# Fitting a minibinder to a charged and hydrophobic site on a PNPLA domain protein

A surface that mixes oily side chains with charged ones poses a chemical problem: a binder has to shield the first from water without leaving the second buried and unpaired. Here that surface was a helix and its neighboring loops on a PNPLA domain-containing protein from Thermaceae. All structures and outcomes below were computed, and none came from measurement.

Target sequence: MRGVALALGGGGVRGYAHLGVLAVLEEAGVPIRGLAGSSAGALAAAAWAFGHKDPWRVHEAIFDREVAELSRAGSLRALARLFIAFRRPAVVDTDRIEEGLKALFGEARLEESPIPLALQAADLLTGEAVVLREGPVWKAVLASMAIPGLFPPVALMGRLLVDGDVAEKVPVRAAKALFPKVVAVDVSNPPPKEPPRTALEAALLAGEASRRRLKALALKEADVVIALDPPFPIDTFDHERLEFVYELGKHRAKERLPEVLALARTRLRDLLPRR

Starting binder: GKELREVQNALFSLMVLLFKNEGKNTEALQREAQRKLDAVKKKFRKLDPESRRKAAKPLQGLADFLLANEDDPLWQLIGGKIREFLEEERRRHQ

Predicted complex (target, then binder):
Amino acid sequence: MRGVALALGGGGVRGYAHLGVLAVLEEAGVPIRGLAGSSAGALAAAAWAFGHKDPWRVHEAIFDREVAELSRAGSLRALARLFIAFRRPAVVDTDRIEEGLKALFGEARLEESPIPLALQAADLLTGEAVVLREGPVWKAVLASMAIPGLFPPVALMGRLLVDGDVAEKVPVRAAKALFPKVVAVDVSNPPPKEPPRTALEAALLAGEASRRRLKALALKEADVVIALDPPFPIDTFDHERLEFVYELGKHRAKERLPEVLALARTRLRDLLPRR
Amino acid sequence: GKELREVQNALFSLMVLLFKNEGKNTEALQREAQRKLDAVKKKFRKLDPESRRKAAKPLQGLADFLLANEDDPLWQLIGGKIREFLEEERRRHQ
Repeated sequence: MRGVALALGGGGVRGYAHLGVLAVLEEAGVPIRGLAGSSAGALAAAAWAFGHKDPWRVHEAIFDREVAELSRAGSLRALARLFIAFRRPAVVDTDRIEEGLKALFGEARLEESPIPLALQAADLLTGEAVVLREGPVWKAVLASMAIPGLFPPVALMGRLLVDGDVAEKVPVRAAKALFPKVVAVDVSNPPPKEPPRTALEAALLAGEASRRRLKALALKEADVVIALDPPFPIDTFDHERLEFVYELGKHRAKERLPEVLALARTRLRDLLPRR
Repeated sequence: GKELREVQNALFSLMVLLFKNEGKNTEALQREAQRKLDAVKKKFRKLDPESRRKAAKPLQGLADFLLANEDDPLWQLIGGKIREFLEEERRRHQ
């Protein structure tokens, strides 16, 4: 069977690159047999699957100006400093993000997706990946984006769910479950160069280091990797960079398009050892 | 600060132009790219010393990125001009 599944990784605003990648693949006629997404990748996967292909429209639905704390801080480390400085127990009110997700997806359900769709969250208590294939799209995206320490966990399916990057930053396994030929899209920043200034920052960096290692292992299982590789770091919530990220995503997809086309034509028999 | 952010915004505007028009090299594109680069240069020169050091790294990164694409004449032209500008600025402030 021709085509590929995509595994779309997390990265805040850099996740808009996924829509650029998908646009290039669609224009080239690559059959997309499944979309797996984690965090910002979950938003992009769901948005694409349900016809919301314009990054500006998706952005405006989710991140209006009333979510000013995110825009003002620009990065997770900046938010952590604000959190400590003001001694606040919760940083972000998710009601406005939830409203945006409901406006974008309405009553759409994951099992109704025109493209097989898997959104990955993590079980907060066990660390296990929880792959969501059924239920309201808006709630699955919310759960997949629930960054610990910034957003409340989402109670769903008898579990306490958080951002999917906790379990696996790029959801290659979830994509393989949808279709055996997997293109992974990695929208990570380069590793940080500056040491932490507080204990909380050190804890956040340690968590990121662990996720980076898990990502490296997951990417080895992908058949093709499209890496955003920005020429300089782009902070998680620096939404002024949206157009740049989208265009860079298109550029990177075009660079790897010959490999993706070749993969999409490869028979499954030729990918596996003969018995 | 605000001045550094203005340099960054001008730089991103230039980069978006170059990505959208990869493989094209018209006189109109050269003029538009030059105008955007001139805006970057003008805003860069208003920066204090610390901000100039912070802005120089992304500019150098962009120049290196553009020059790595040997097949795009516009990217080569603009990448070269950025590199030249940064060398001039280093000499001016030594």

The binder had 94 residues, so every higher residue number belongs to the target. Each mutant was compared with the parent, the best design up to that point.

## 1. F19N

F19N, in binder helix 1, gave a poorer predicted binder. F19 had rested against F244, E247, L248 and H251 on the target helix, whereas the mutant could not be placed reliably. A small polar amide was probably a poor substitute for that nonpolar contact.

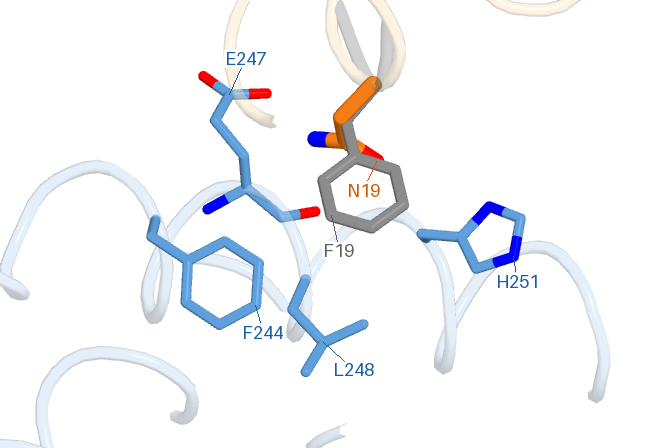
F19N overlaid on the parent's pose, with the old side chain gray, the new one orange, and target F244, E247, L248 and H251 blue. Dashes in these pictures mark polar contacts in a single prediction; only those that persist from model to model count as bonds in the text.

## 2. F12D

With F12D, also in helix 1, the design was expected to be a much stronger binder. The phenylalanine had touched target F232, R241 and F244. Aspartate kept the F244 contact and formed a salt bridge with R241, suggesting that this arginine was better met by a charge than by a ring.

Binder R5 no longer sat near the like charge of R241, and N9 lost its hydrogen bond to that arginine. Meanwhile, L62 reached target P231 and F65 reached L248. This mutant became the parent.

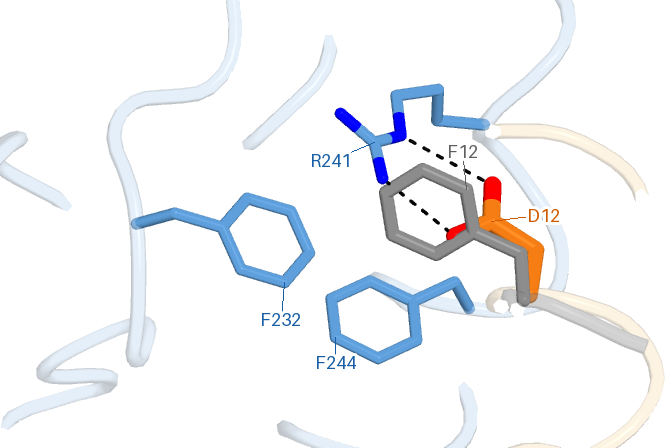
F12D beside target F232, R241 and F244.

## 3. N9Y and K20L

The helix 1 pair N9Y and K20L was strongly disfavored by the calculation. N9 had only grazed target E240, but K20 had formed a salt bridge with E243 and leaned on E247. No dependable complex emerged. Losing the charge pair was a plausible cause, although the tyrosine could also have contributed.

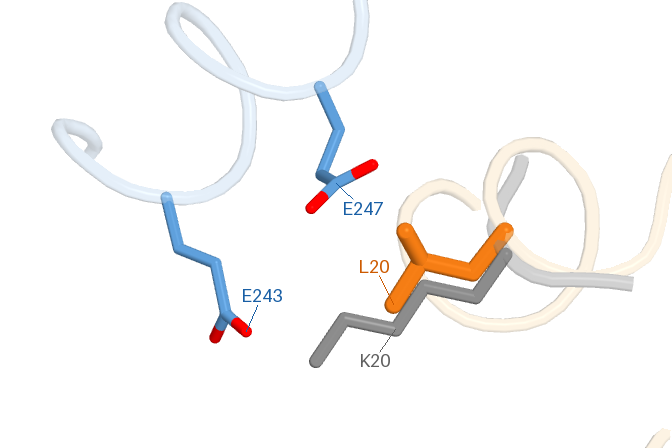
K20L overlaid on the parent's pose, near target E243 and E247.

## 4. R5W and F19Y

Combining R5W and F19Y in helix 1 produced a far poorer predicted binder. Tryptophan could not replace the salt bridges from R5 to target D238 and E240, and tyrosine added a hydroxyl to a ring that had lain against F244 and L248. Either might have hurt, but the mutant's placement was too uncertain to tell.

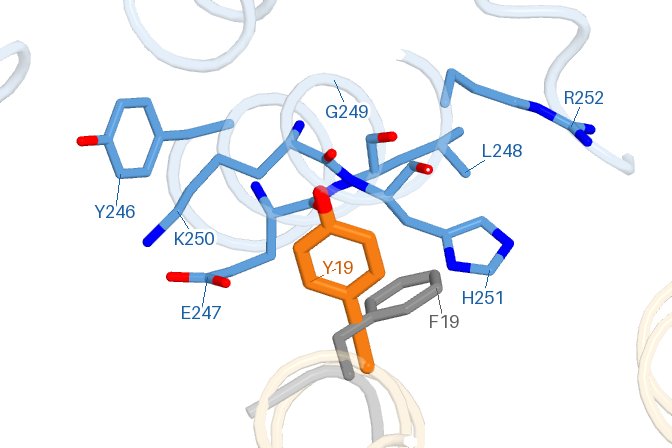
F19Y superimposed on the parent's pose, with target residues Y246 through R252.

## 5. F19Y and E22Y

F19Y together with E22Y, in the loop after helix 1, was expected to make a much weaker binder. In the parent, both positions met target H251, F19 by packing and E22 by a hydrogen bond. The mutant had no trustworthy binding geometry, and this pair alone could not separate the two effects.

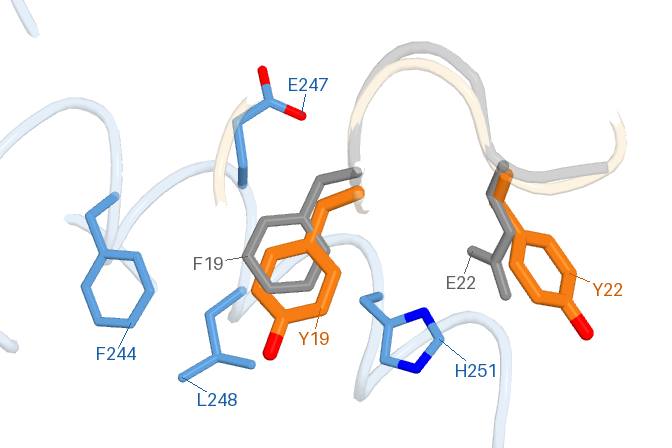
F19Y and E22Y with target F244, E247, L248 and H251.

## 6. F65Q

The calculation heavily disfavored F65Q, in helix 3. The ring had covered target L248, H251 and R252. Glutamine instead touched P231 and made hydrogen bonds to R252 and the backbone of D229. Binder M15 gained contact with P231 and F232, while L62 lost P231. The new polar bonds apparently did not repay the lost aromatic packing.

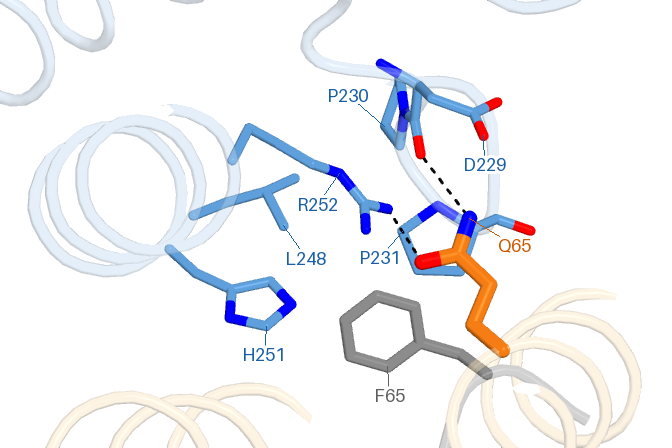
F65Q among target D229, P231, L248, H251 and R252.

## 7. V16I and F19Q

V16I and F19Q, about a turn apart on helix 1, yielded a much poorer predicted binder. V16 had lain against target E243 and E247, beside the patch covered by F19. With no reliable model of the new contacts, the result could only be called consistent with the earlier cost of an amide at position 19.

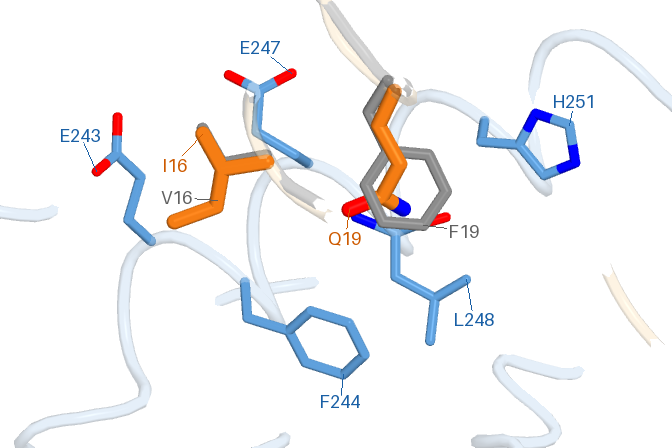
V16I and F19Q laid over the parent's pose, with target E243, F244, E247, L248 and H251.

## 8. V16I

Carrying V16I alone, the mutant was expected to be a far weaker binder. Isoleucine retained target E243 and E247 and added F244, so the contacts did not explain the loss. The result did show that F19Q could not be assumed to account for the previous outcome by itself.

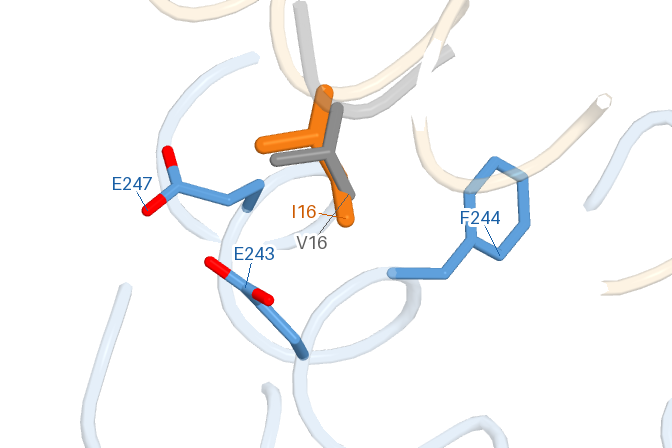
V16I against target E243, F244 and E247.

## 9. R5Y and F19I

R5Y with F19I, both in helix 1, was sharply disfavored by the calculation. Y5 touched and hydrogen-bonded to target E240, but the salt bridges to D238 and E240 were gone. I19 kept E247, L248 and H251 while losing F244, and binder L62 came away from P231. Both charge pairing and packing may have suffered.

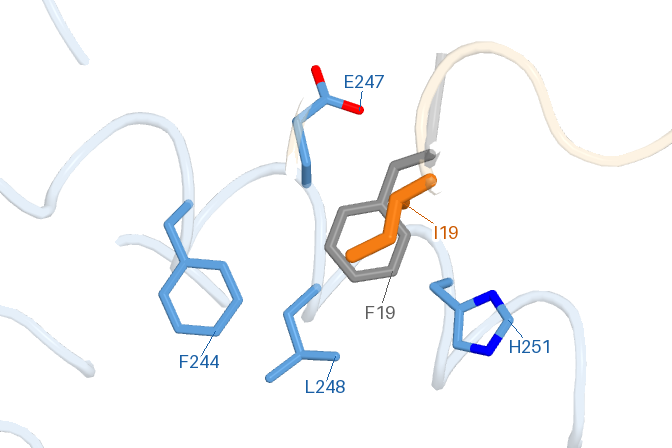
F19I facing target F244, E247, L248 and H251.

## 10. D12S and K57F

D12S in helix 1 and K57F in helix 3 made a far poorer predicted binder. Serine still touched target F244 but gave up the salt bridge to R241. F57 lay against target K193, where lysine had paired with E194. Binder R5 again approached R241, N9 regained its hydrogen bond there, and F65 lost L248. The missing salt bridges were the likely cost, in unknown shares.

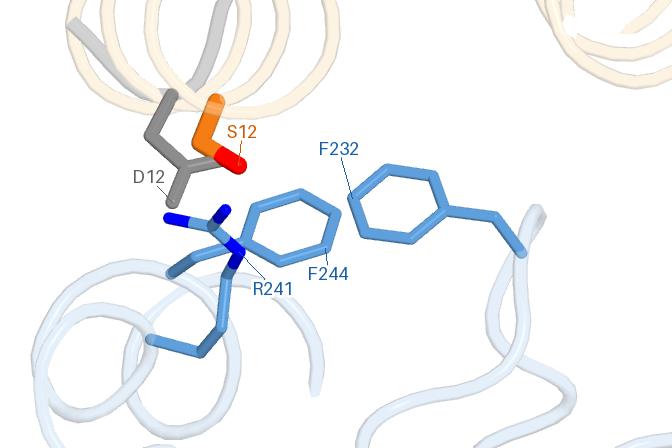
D12S near target F232, R241 and F244.

## 11. M15V and F19I

The helix 1 mutant with M15V and F19I was expected to be a much weaker binder. Valine preserved methionine's contact with target F244, but I19 reached only E247 and L248, and binder L62 lost P231. Isoleucine had again missed F244, hinting at an unsuitable shape, although it was never tested alone.

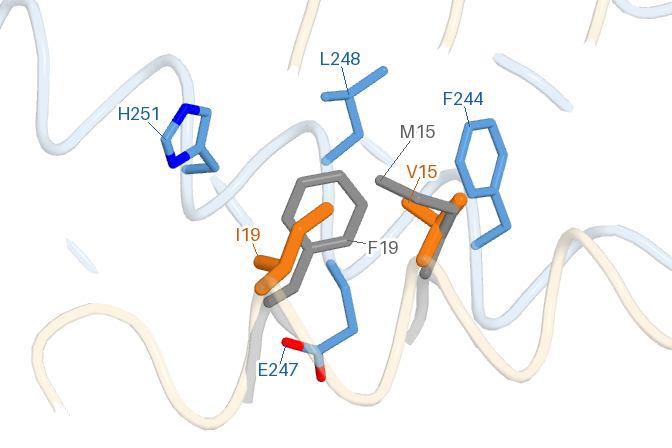
M15V and F19I with target F244, E247, L248 and H251.

## 12. F19L

The calculation strongly favored F19L, in helix 1. Leucine met target F244, E247, L248 and H251 just as phenylalanine had, so new partners did not account for the gain. Perhaps a smaller nonpolar side chain, branching farther from the backbone than isoleucine, fitted the patch more comfortably. F19L joined F12D in the parent.

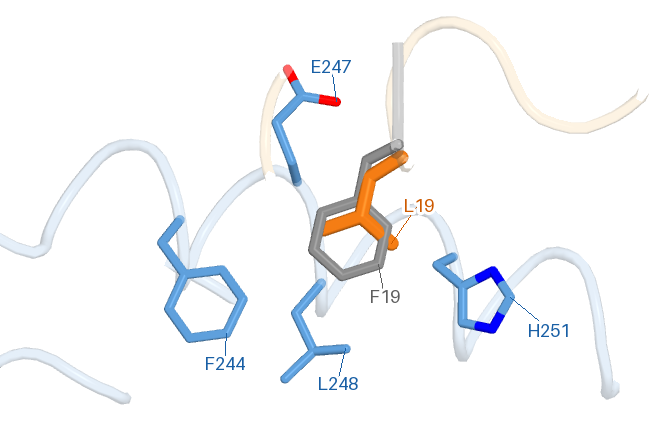
F19L against target F244, E247, L248 and H251.

## 13. V16A

Trimming helix 1 with V16A gave a much poorer predicted binder. Valine in this parent touched target E243 and F244, while alanine reached only E243. Since the larger isoleucine had also fared badly in the earlier parent, this position seemed to need a closely matched size.

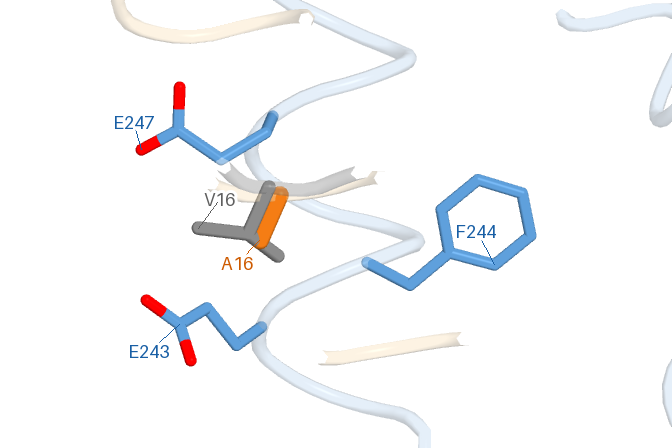
V16A beside target E243, F244 and E247.

## 14. E22Y

On its own, the loop mutation E22Y left predicted binding about the same. Tyrosine exchanged the hydrogen bond to target H251 for packing against it, and binder F65 lost touch with that histidine. This pointed toward F19Y as the liability in mutant 5, though the parent had since changed. E22 was retained.

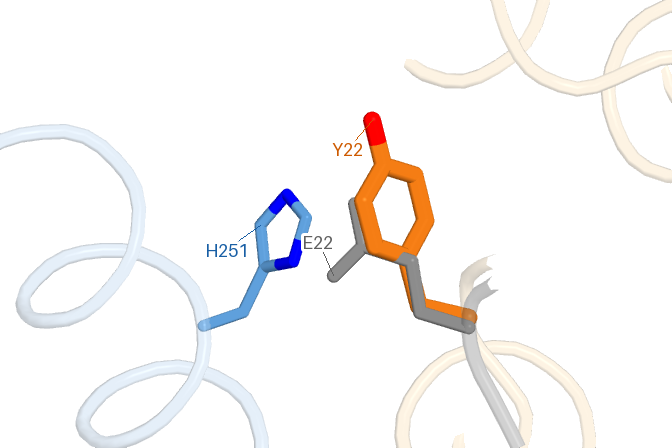
E22Y next to target H251.

## 15. P58E and L62A

P58E and L62A, both in helix 3, produced a better predicted binder. E58 kept proline's contact with target F232 and added a salt bridge to R241. L62 had rested on P231, whereas alanine only brushed P231 and F232. On binder helix 1, Q8 gained contact with R241, L11 with F232, and V16 with E247.

The added charge pair may have helped, or the smaller alanine may have let the binder settle differently, since neither mutation was tested separately. Both were kept.

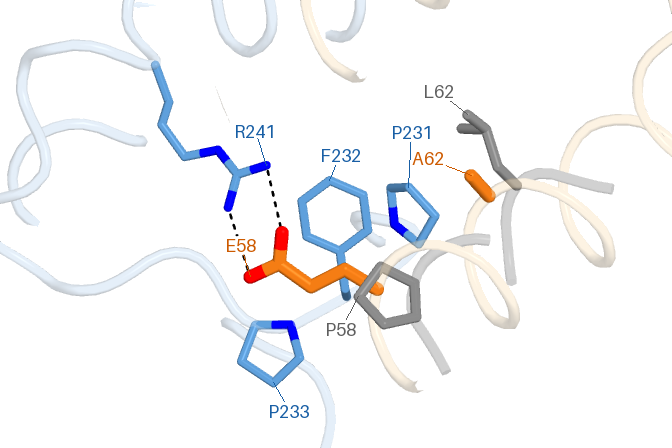
P58E and L62A with target P231, F232, P233 and R241.

## The resulting design and what the site asked of it

The best design carried F12D, F19L, P58E and L62A. Its interface was modelled with confidence, and it was expected to be a far stronger binder than the start.

Final sequence: GKELREVQNALDSLMVLLLKNEGKNTEALQREAQRKLDAVKKKFRKLDPESRRKAAKELQGAADFLLANEDDPLWQLIGGKIREFLEEERRRHQ

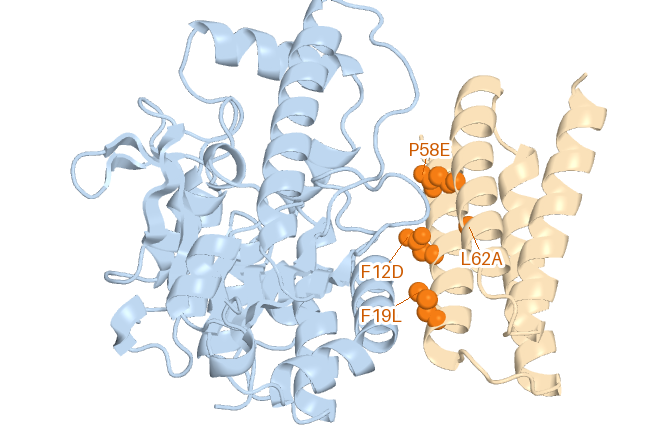
The final complex, with the target pale blue, the binder pale orange, and side chains that differ from the start as orange spheres.

The predictions favored complementary charges around closely fitted nonpolar contacts. Target R241 was best met by aspartate at binder position 12, with glutamate at 58 favored alongside alanine at 62. Basic binder residues answered the target's acids: R5 paired with D238 and E240, K20 with E243, and K57 with E194, though these were replaced only in double mutants.

Along the target helix, the calculation preferred leucine at 19, valine at 16 and phenylalanine at 65, while position 22 tolerated either glutamate or tyrosine. It disfavored polar amides at 19 or 65, a larger or smaller residue at 16, and the combinations that removed salt bridges or put tyrosine or isoleucine at 19.